# Mutating a helical minibinder against a DUF7662 domain

The target is a DUF7662 domain-containing protein from Alphaproteobacteria, possibly represented here by a single domain. Its binding site combines loops with short helical stretches, and an 83-residue minibinder lies across it with two helices.

Target sequence: MSKYDPLSGHLRRQRDDELELTFAEIERILGAMLPKSAARQPWWANTTDPHTSQVQRKAWRDAGYDAFLLTGKDRVRLKKVR

Starting binder: GSGLSDEERKKAIKELLSDMQDLEDSFKEYRKNMIKLYKKAKKKGESLDSPEFRKEVKKLSKSFIDAVQDNLSDIKDVIKKLA

Computed backbone of the complex, before any changes:
Amino acid sequence: MSKYDPLSGHLRRQRDDELELTFAEIERILGAMLPKSAARQPWWANTTDPHTSQVQRKAWRDAGYDAFLLTGKDRVRLKKVR
Amino acid sequence: GSGLSDEERKKAIKELLSDMQDLEDSFKEYRKNMIKLYKKAKKKGESLDSPEFRKEVKKLSKSFIDAVQDNLSDIKDVIKKLA
Repeated sequence: MSKYDPLSGHLRRQRDDELELTFAEIERILGAMLPKSAARQPWWANTTDPHTSQVQRKAWRDAGYDAFLLTGKDRVRLKKVR
Repeated sequence: GSGLSDEERKKAIKELLSDMQDLEDSFKEYRKNMIKLYKKAKKKGESLDSPEFRKEVKKLSKSFIDAVQDNLSDIKDVIKKLA
């Protein structure tokens, strides 16, 4: 039972190639608060490493999306990979 | 931060517990991947001193250390609010 599993599940149910989520929407999906570091770009960096211990990155990557922080807007754009 | 209301303290405690969950998940992922790496090397008869094994250990460990550094920075900030 991992903190970011609900985000991965939410994204797998999406049909759109691109969507935006606010931090409030993400926290509602998680049932938990985002850490302070989520307000900064590097926390959202995309990875091809299947073994990363930065588990939030696995959540959207495993669902087939890349994440892009809209800096200063508490919003994230998710774009389908491939 | 000794001037926090009870409601602000409650929110800070929730934030702390949530940030601790990030740390727990990172630890679990690191442990899982180290176990997999060890078992894979053992099955192949690979020396644990081999350059390939050492490189993989270093890669997994760096990923974990980077995650922990972010997590601890966030937790320290929350602790400051409660102190």

Binder helix 1 runs past target Met33, Lys3 and Tyr4 to the loop around Ser53. Helix 2 meets that same loop and continues to target Pro35, Lys36 and Ser37.

All structures and binding effects here are computed, not measured. Each design is built on and compared with the best so far, called the reference. Mutations always refer to the binder.

## p.Asp22Ile

With p.Asp22Ile, predicted affinity is far lower. Asp22, on helix 1, forms a salt bridge with target Lys3 and a hydrogen bond to Tyr4. Isoleucine still touches both and reaches Pro35, but its hydrocarbon side chain can make neither polar interaction, which probably explains the drop.

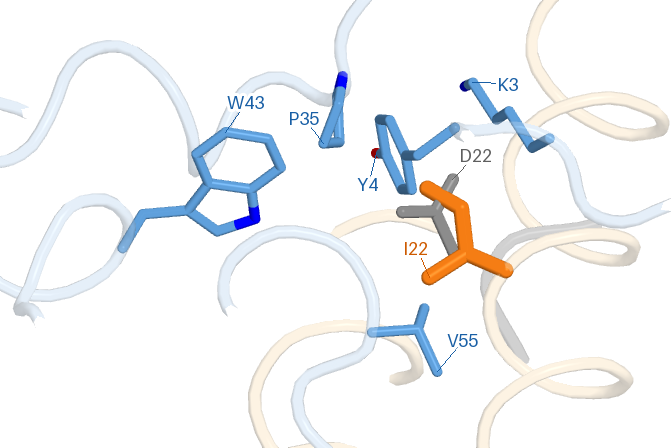
p.Asp22Ile near target Lys3, Tyr4 and Pro35, with the old side chain gray, the new one orange and target residues blue. In every panel, a dashed line is a polar contact in that particular model; only those that persist from model to model count as bonds in the text.

## p.Asp22Glu

The p.Asp22Glu design ranks about level with the reference. The longer acid keeps the bonds to target Lys3 and Tyr4. Binder Ser18 and Asp19 lose the same contacts as they do with isoleucine, so the carboxylate appears to be what separates the two outcomes.

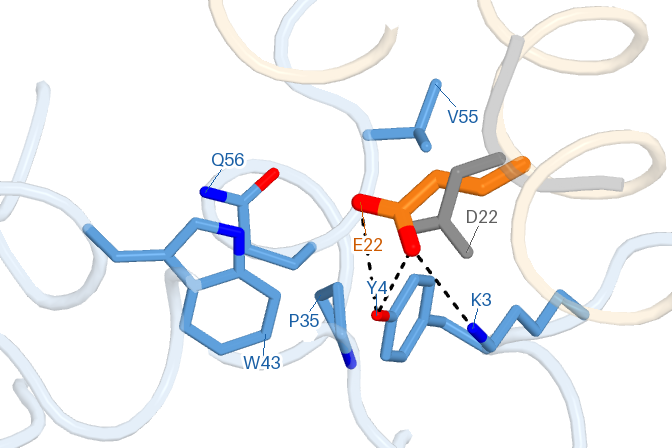
p.Asp22Glu with target Lys3, Tyr4 and Pro35.

## p.Lys59Thr

Predicted affinity is essentially unchanged by p.Lys59Thr. Lys59, on helix 2, only grazes target Asp49, and threonine makes no lasting contact. Despite the opposite charges, there seems to be little to lose here.

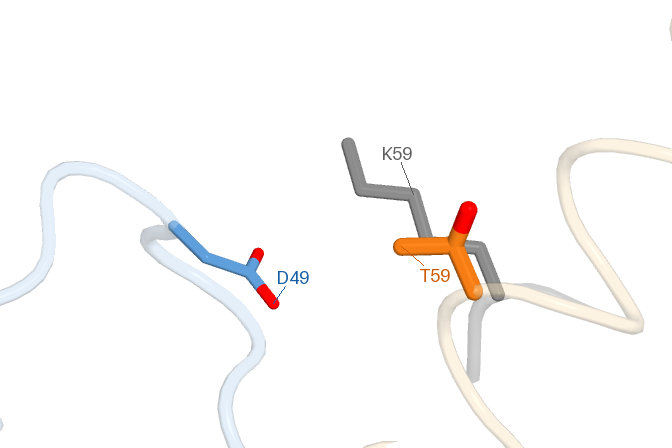
p.Lys59Thr beside target Asp49.

## p.Asp25Trp

The p.Asp25Trp design ranks far worse. Asp25, on helix 1, sits against target Ser2 and Val55 and hydrogen-bonds to the Lys3 backbone. The mutant cannot be placed reliably on the target, so we can only suspect that the indole is too bulky or the lost bond too important.

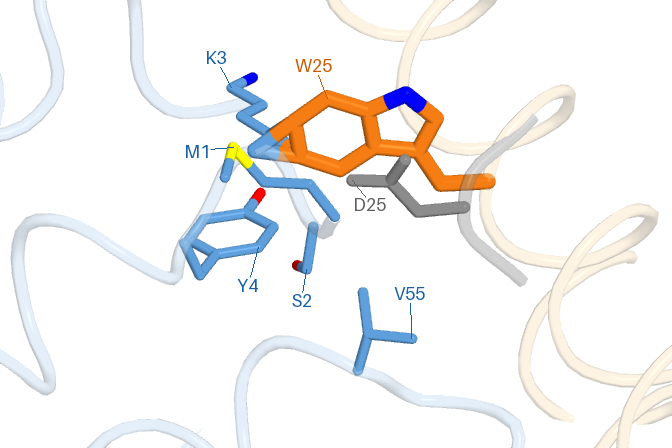
p.Asp25Trp with target Ser2, Lys3 and Val55.

## p.Glu29Arg

Reversing a helix 1 charge with p.Glu29Arg makes predicted affinity much lower. Glu29 rests against target Ser53, Val55 and Lys58. Arginine keeps these contacts and adds hydrogen bonds to the backbone of Pro50 and Thr52, but brings positive charge close to target Lys58. Repulsion plausibly outweighs the new bonds.

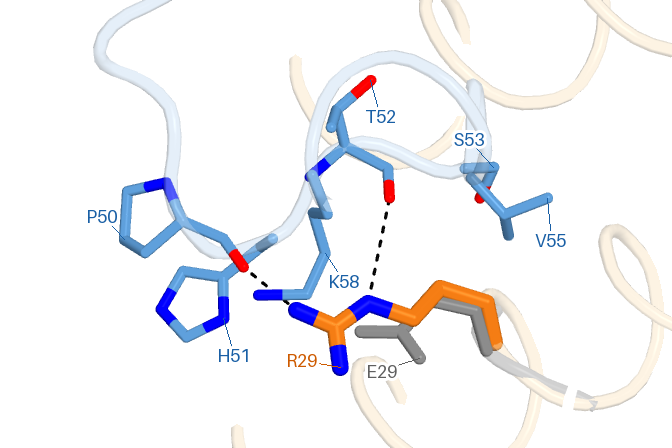
p.Glu29Arg among target Pro50, Thr52, Ser53, Val55 and Lys58.

## p.Asp74Thr

With p.Asp74Thr, the design ranks much worse. Asp74, on helix 2, lies along target Pro35, Lys36 and Ser37, hydrogen-bonding to both the backbone and side chain of Ser37. Threonine retains only the Pro35 contact. Binder Asp70 picks up a bond to Ser37, apparently a poor substitute for the original carboxylate.

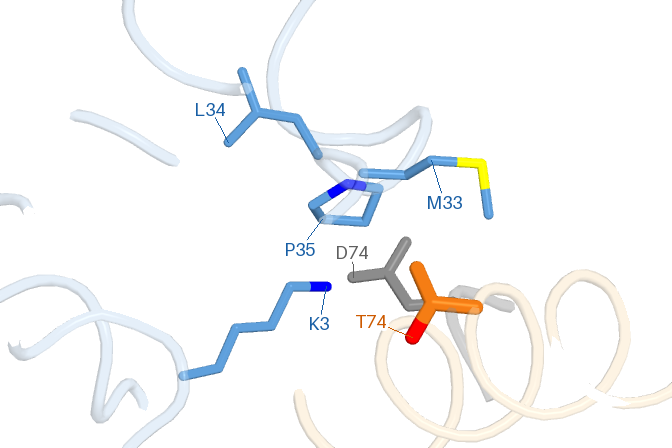
p.Asp74Thr near target Met33, Leu34 and Pro35, with the old binder superposed on the new pose.

## p.Glu15Gln

Predicted affinity is higher with p.Glu15Gln, which becomes the reference. This helix 1 residue touches target Met33 before and after, but glutamine adds a hydrogen bond to the Leu34 backbone. An amide can donate to a backbone carbonyl, as a charged carboxylate cannot, and that is a likely source of the gain.

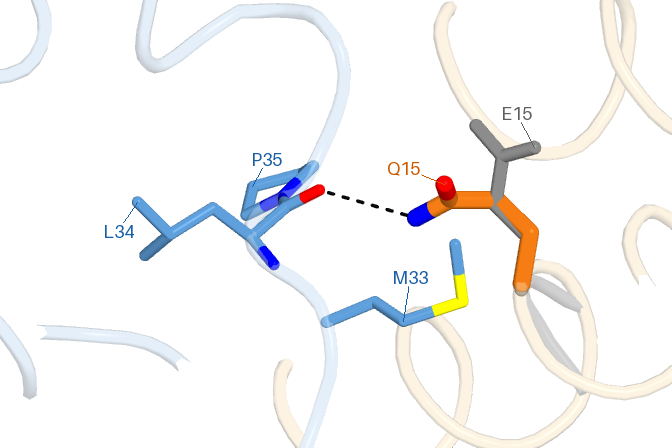
p.Glu15Gln with target Met33, Leu34 and Pro35.

## p.Ala67Tyr

The p.Ala67Tyr design ranks worse than this new reference. On helix 2, alanine touches target Gln54, while tyrosine extends to Val55 and Gln56 as well. Binder Ser63 gains a backbone hydrogen bond to Gln54, but Asn33 loses a bond to target His51. The ring may be disturbing the fit along this loop.

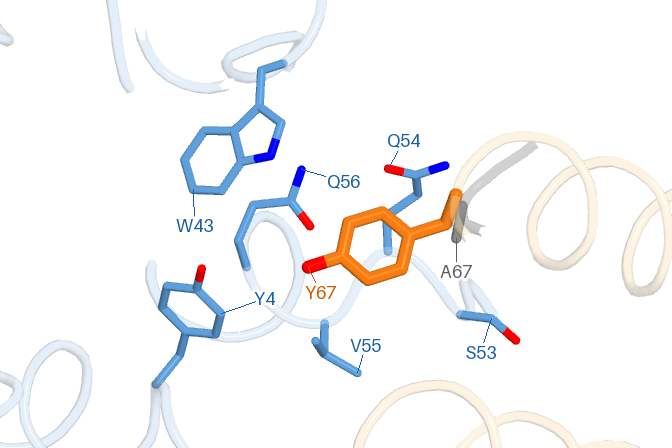
p.Ala67Tyr against target Gln54, Val55 and Gln56.

## p.Lys14Tyr/p.Ser63Arg/p.Ala67Gly

Together, p.Lys14Tyr/p.Ser63Arg/p.Ala67Gly give lower predicted affinity. Where Lys14 only brushes target Met33, tyrosine packs against it and bonds to the Gly31 backbone. Arg63 trades serine's hydrogen bonds to target Thr52 and Ser53 for a salt bridge with Asp49, and Gly67 almost loses touch with Gln54. Binder Ser26 also releases Ser53. A looser hold on that loop could be responsible, though no single mutation can be blamed.

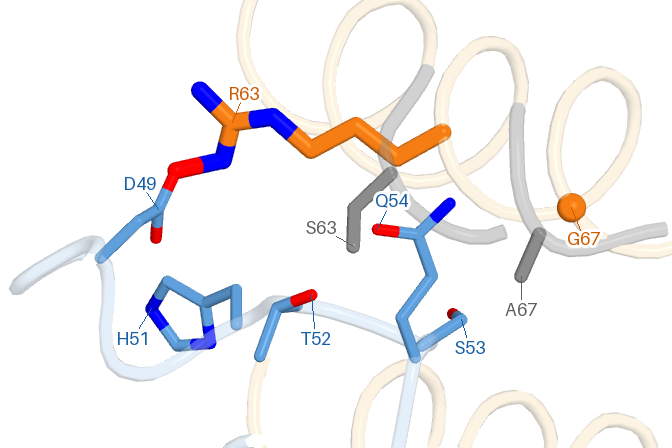
p.Ser63Arg/p.Ala67Gly with target Asp49, Thr52, Ser53 and Gln54.

## p.Ser26Gly/p.Lys58Ile/p.Ser63Asp

The p.Ser26Gly/p.Lys58Ile/p.Ser63Asp design ranks about the same as the reference. Gly26, on helix 1, gives up serine's bond to the target Ser53 backbone, and binder position 58 makes no persistent contact either way. Asp63 preserves the bonds to target Thr52 and Ser53 and adds a backbone bond to Gln54. These changes may offset one another, or each may matter little.

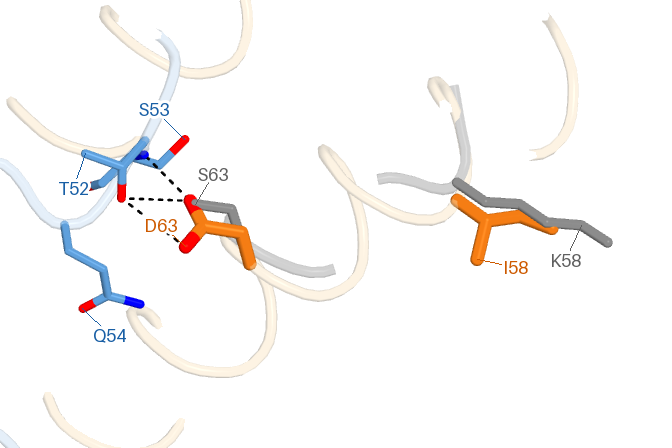
p.Lys58Ile/p.Ser63Asp, shown with target Thr52, Ser53 and Gln54.

## p.Phe64Trp/p.Ala67Glu/p.Asp74Ser

Predicted affinity is far lower for p.Phe64Trp/p.Ala67Glu/p.Asp74Ser. In the reference, these helix 2 positions contact target Ser53, Gln54 and the Pro35 to Ser37 segment, respectively. The mutant has no dependable pose to interpret. Losing Asp74 is a reasonable suspect given the threonine result, but the larger residues at 64 and 67 could also contribute.

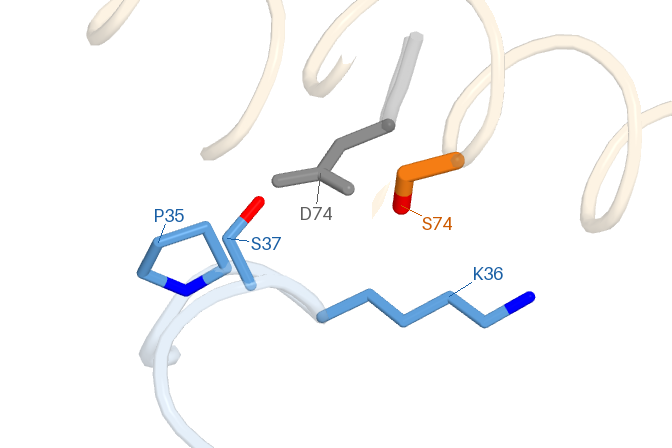
p.Asp74Ser beside target Pro35, Lys36 and Ser37.

## p.Ser26Ala

With p.Ser26Ala, the ranking hardly moves. Alanine has no hydroxyl to bond to the target Ser53 backbone, while binder Glu29 gains a salt bridge with target Lys58. As in the glycine-containing design, the serine's bond looks dispensable.

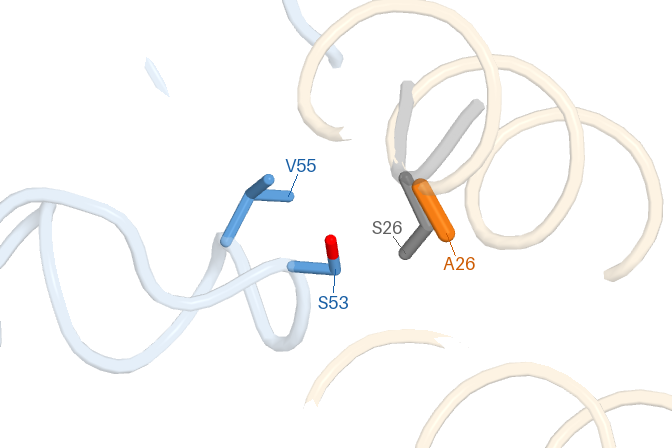
p.Ser26Ala with target Ser53 and Val55.

## p.Lys11Pro/p.Ser26Glu/p.Asp74Ala

The combination p.Lys11Pro/p.Ser26Glu/p.Asp74Ala ranks far worse. Pro11 retains little of lysine's contact with target Met33 and may distort helix 1. Glu26 bonds to the backbone of target Val55 instead of Ser53, and binder Asn33 loses its bonds to His51. Ala74 cannot reproduce aspartate's bonds to target Ser37. This again fits a need for Asp74, although the three effects cannot be separated.

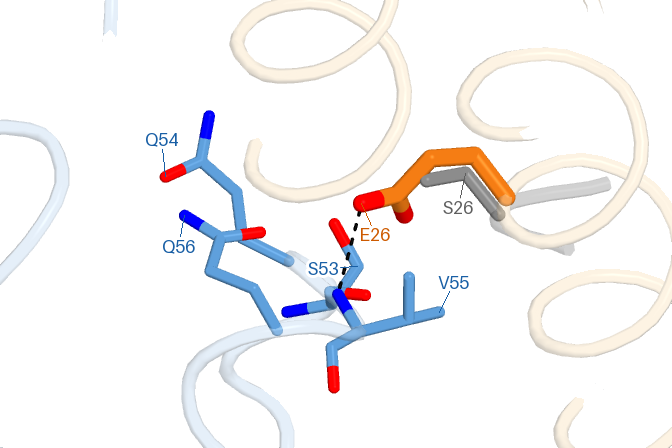
p.Ser26Glu near target Ser53, Gln54 and Val55.

## p.Ser63Asp

On its own, p.Ser63Asp leaves predicted affinity about where it was. Aspartate keeps serine's bonds to target Thr52 and Ser53, packs against Thr52 and adds the backbone bond to Gln54. Binder Glu29 and Ala67 lose contact with target Val55 and Gln54, respectively, perhaps cancelling any benefit.

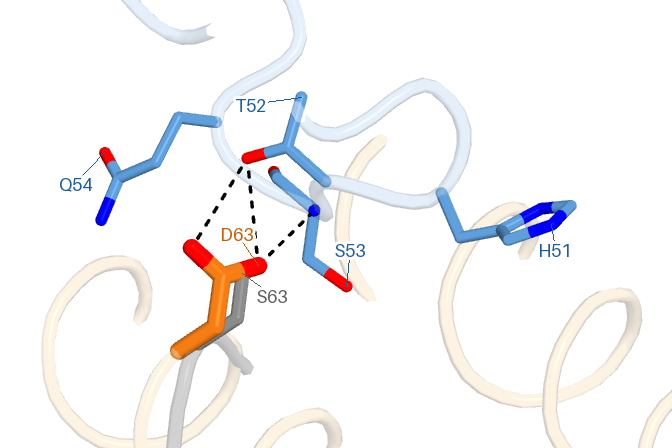
p.Ser63Asp with target Thr52, Ser53 and Gln54.

## p.Ser18Asp/p.Ser63Asp/p.Asp70Glu

The p.Ser18Asp/p.Ser63Asp/p.Asp70Glu design ranks better and becomes the reference. On helix 1, Asp18 loses serine's side-chain bond to target Lys3, but keeps the backbone-mediated bonds to Lys3 and Met33 and gains contact with Ala32. Asp63 binds the loop as it does alone. On helix 2, Asp70 scarcely reaches target Ser37 and Arg40, whereas the longer Glu70 touches Ser37 and forms a salt bridge with Arg40.

Since p.Ser63Asp alone changes little, the gain probably involves position 18, position 70 or both. The salt bridge is an attractive explanation, but no design isolates it.

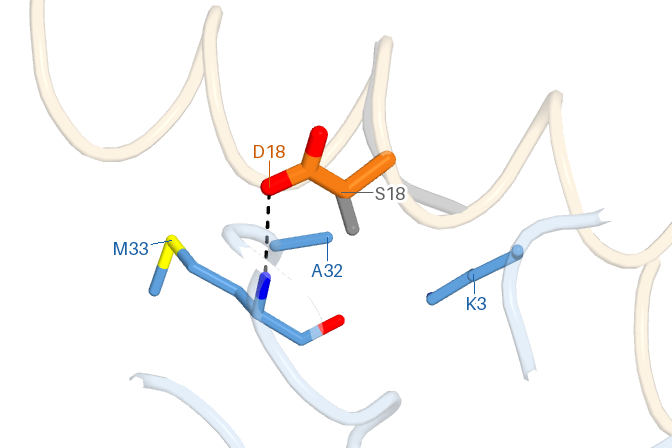
p.Ser18Asp beside target Lys3, Ala32 and Met33.

## p.Lys11Arg/p.Leu37Val/p.Ala67Asn

Predicted affinity stays about the same with p.Lys11Arg/p.Leu37Val/p.Ala67Asn, so these mutations are not kept. Arg11 lies against target Met33 as lysine does, and binder Val37 makes a contact with His51 that leucine lacks. Asn67 turns alanine's marginal contacts into hydrogen bonds to target Ser53 and packing against Gln54. Binder Asp63 rearranges its bonds and Asn33 loses one to His51, so the new contacts may merely replace old ones.

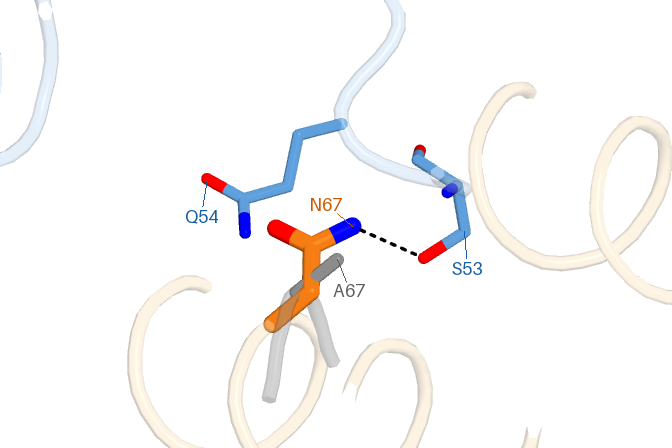
p.Ala67Asn with target Ser53 and Gln54.

## The resulting binder

The best design carries p.Glu15Gln/p.Ser18Asp/p.Ser63Asp/p.Asp70Glu. It ranks better than the starting binder, and its interface is predicted with confidence.

Final sequence: GSGLSDEERKKAIKQLLDDMQDLEDSFKEYRKNMIKLYKKAKKKGESLDSPEFRKEVKKLSKDFIDAVQENLSDIKDVIKKLA

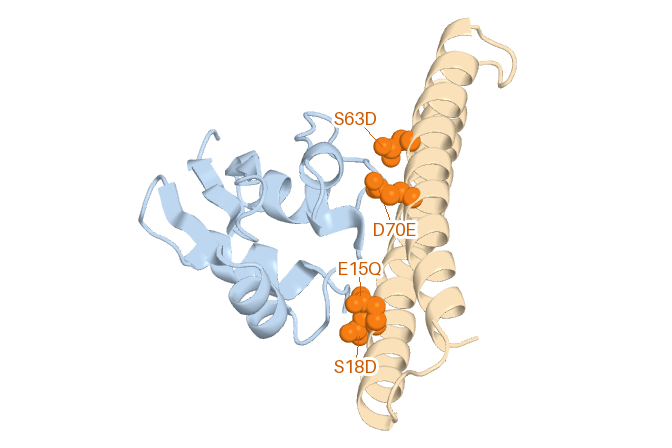
The whole final complex, with the target pale blue, the binder pale orange and the mutated side chains as orange spheres.

## What this target wants

The predictions favor an acidic binder face with well-placed hydrogen-bonding groups. On helix 1, they support aspartate or glutamate at 22 for target Lys3 and Tyr4, Asp25 by the Lys3 backbone, and Glu29 near target Lys58. Position 15 does better with a neutral amide that can bond to the target Leu34 backbone.

On helix 2, they favor keeping Asp74 against target Ser37. Serine and aspartate serve equally at 63, beside target Thr52 and Ser53. Asp18 and Glu70 are favored as part of a combination, the latter reaching target Arg40. Position 26 tolerates a small residue without a hydroxyl, and position 59 appears to contribute little.

The predictions argue against a hydrophobic replacement at 22, bulky aromatics at 25 or 67, positive charge at 29, and removing the carboxylate at 74. Extra contacts around the target's Ser53 loop bring no predicted gain by themselves, so preserving the polar anchors looks more useful than covering more surface.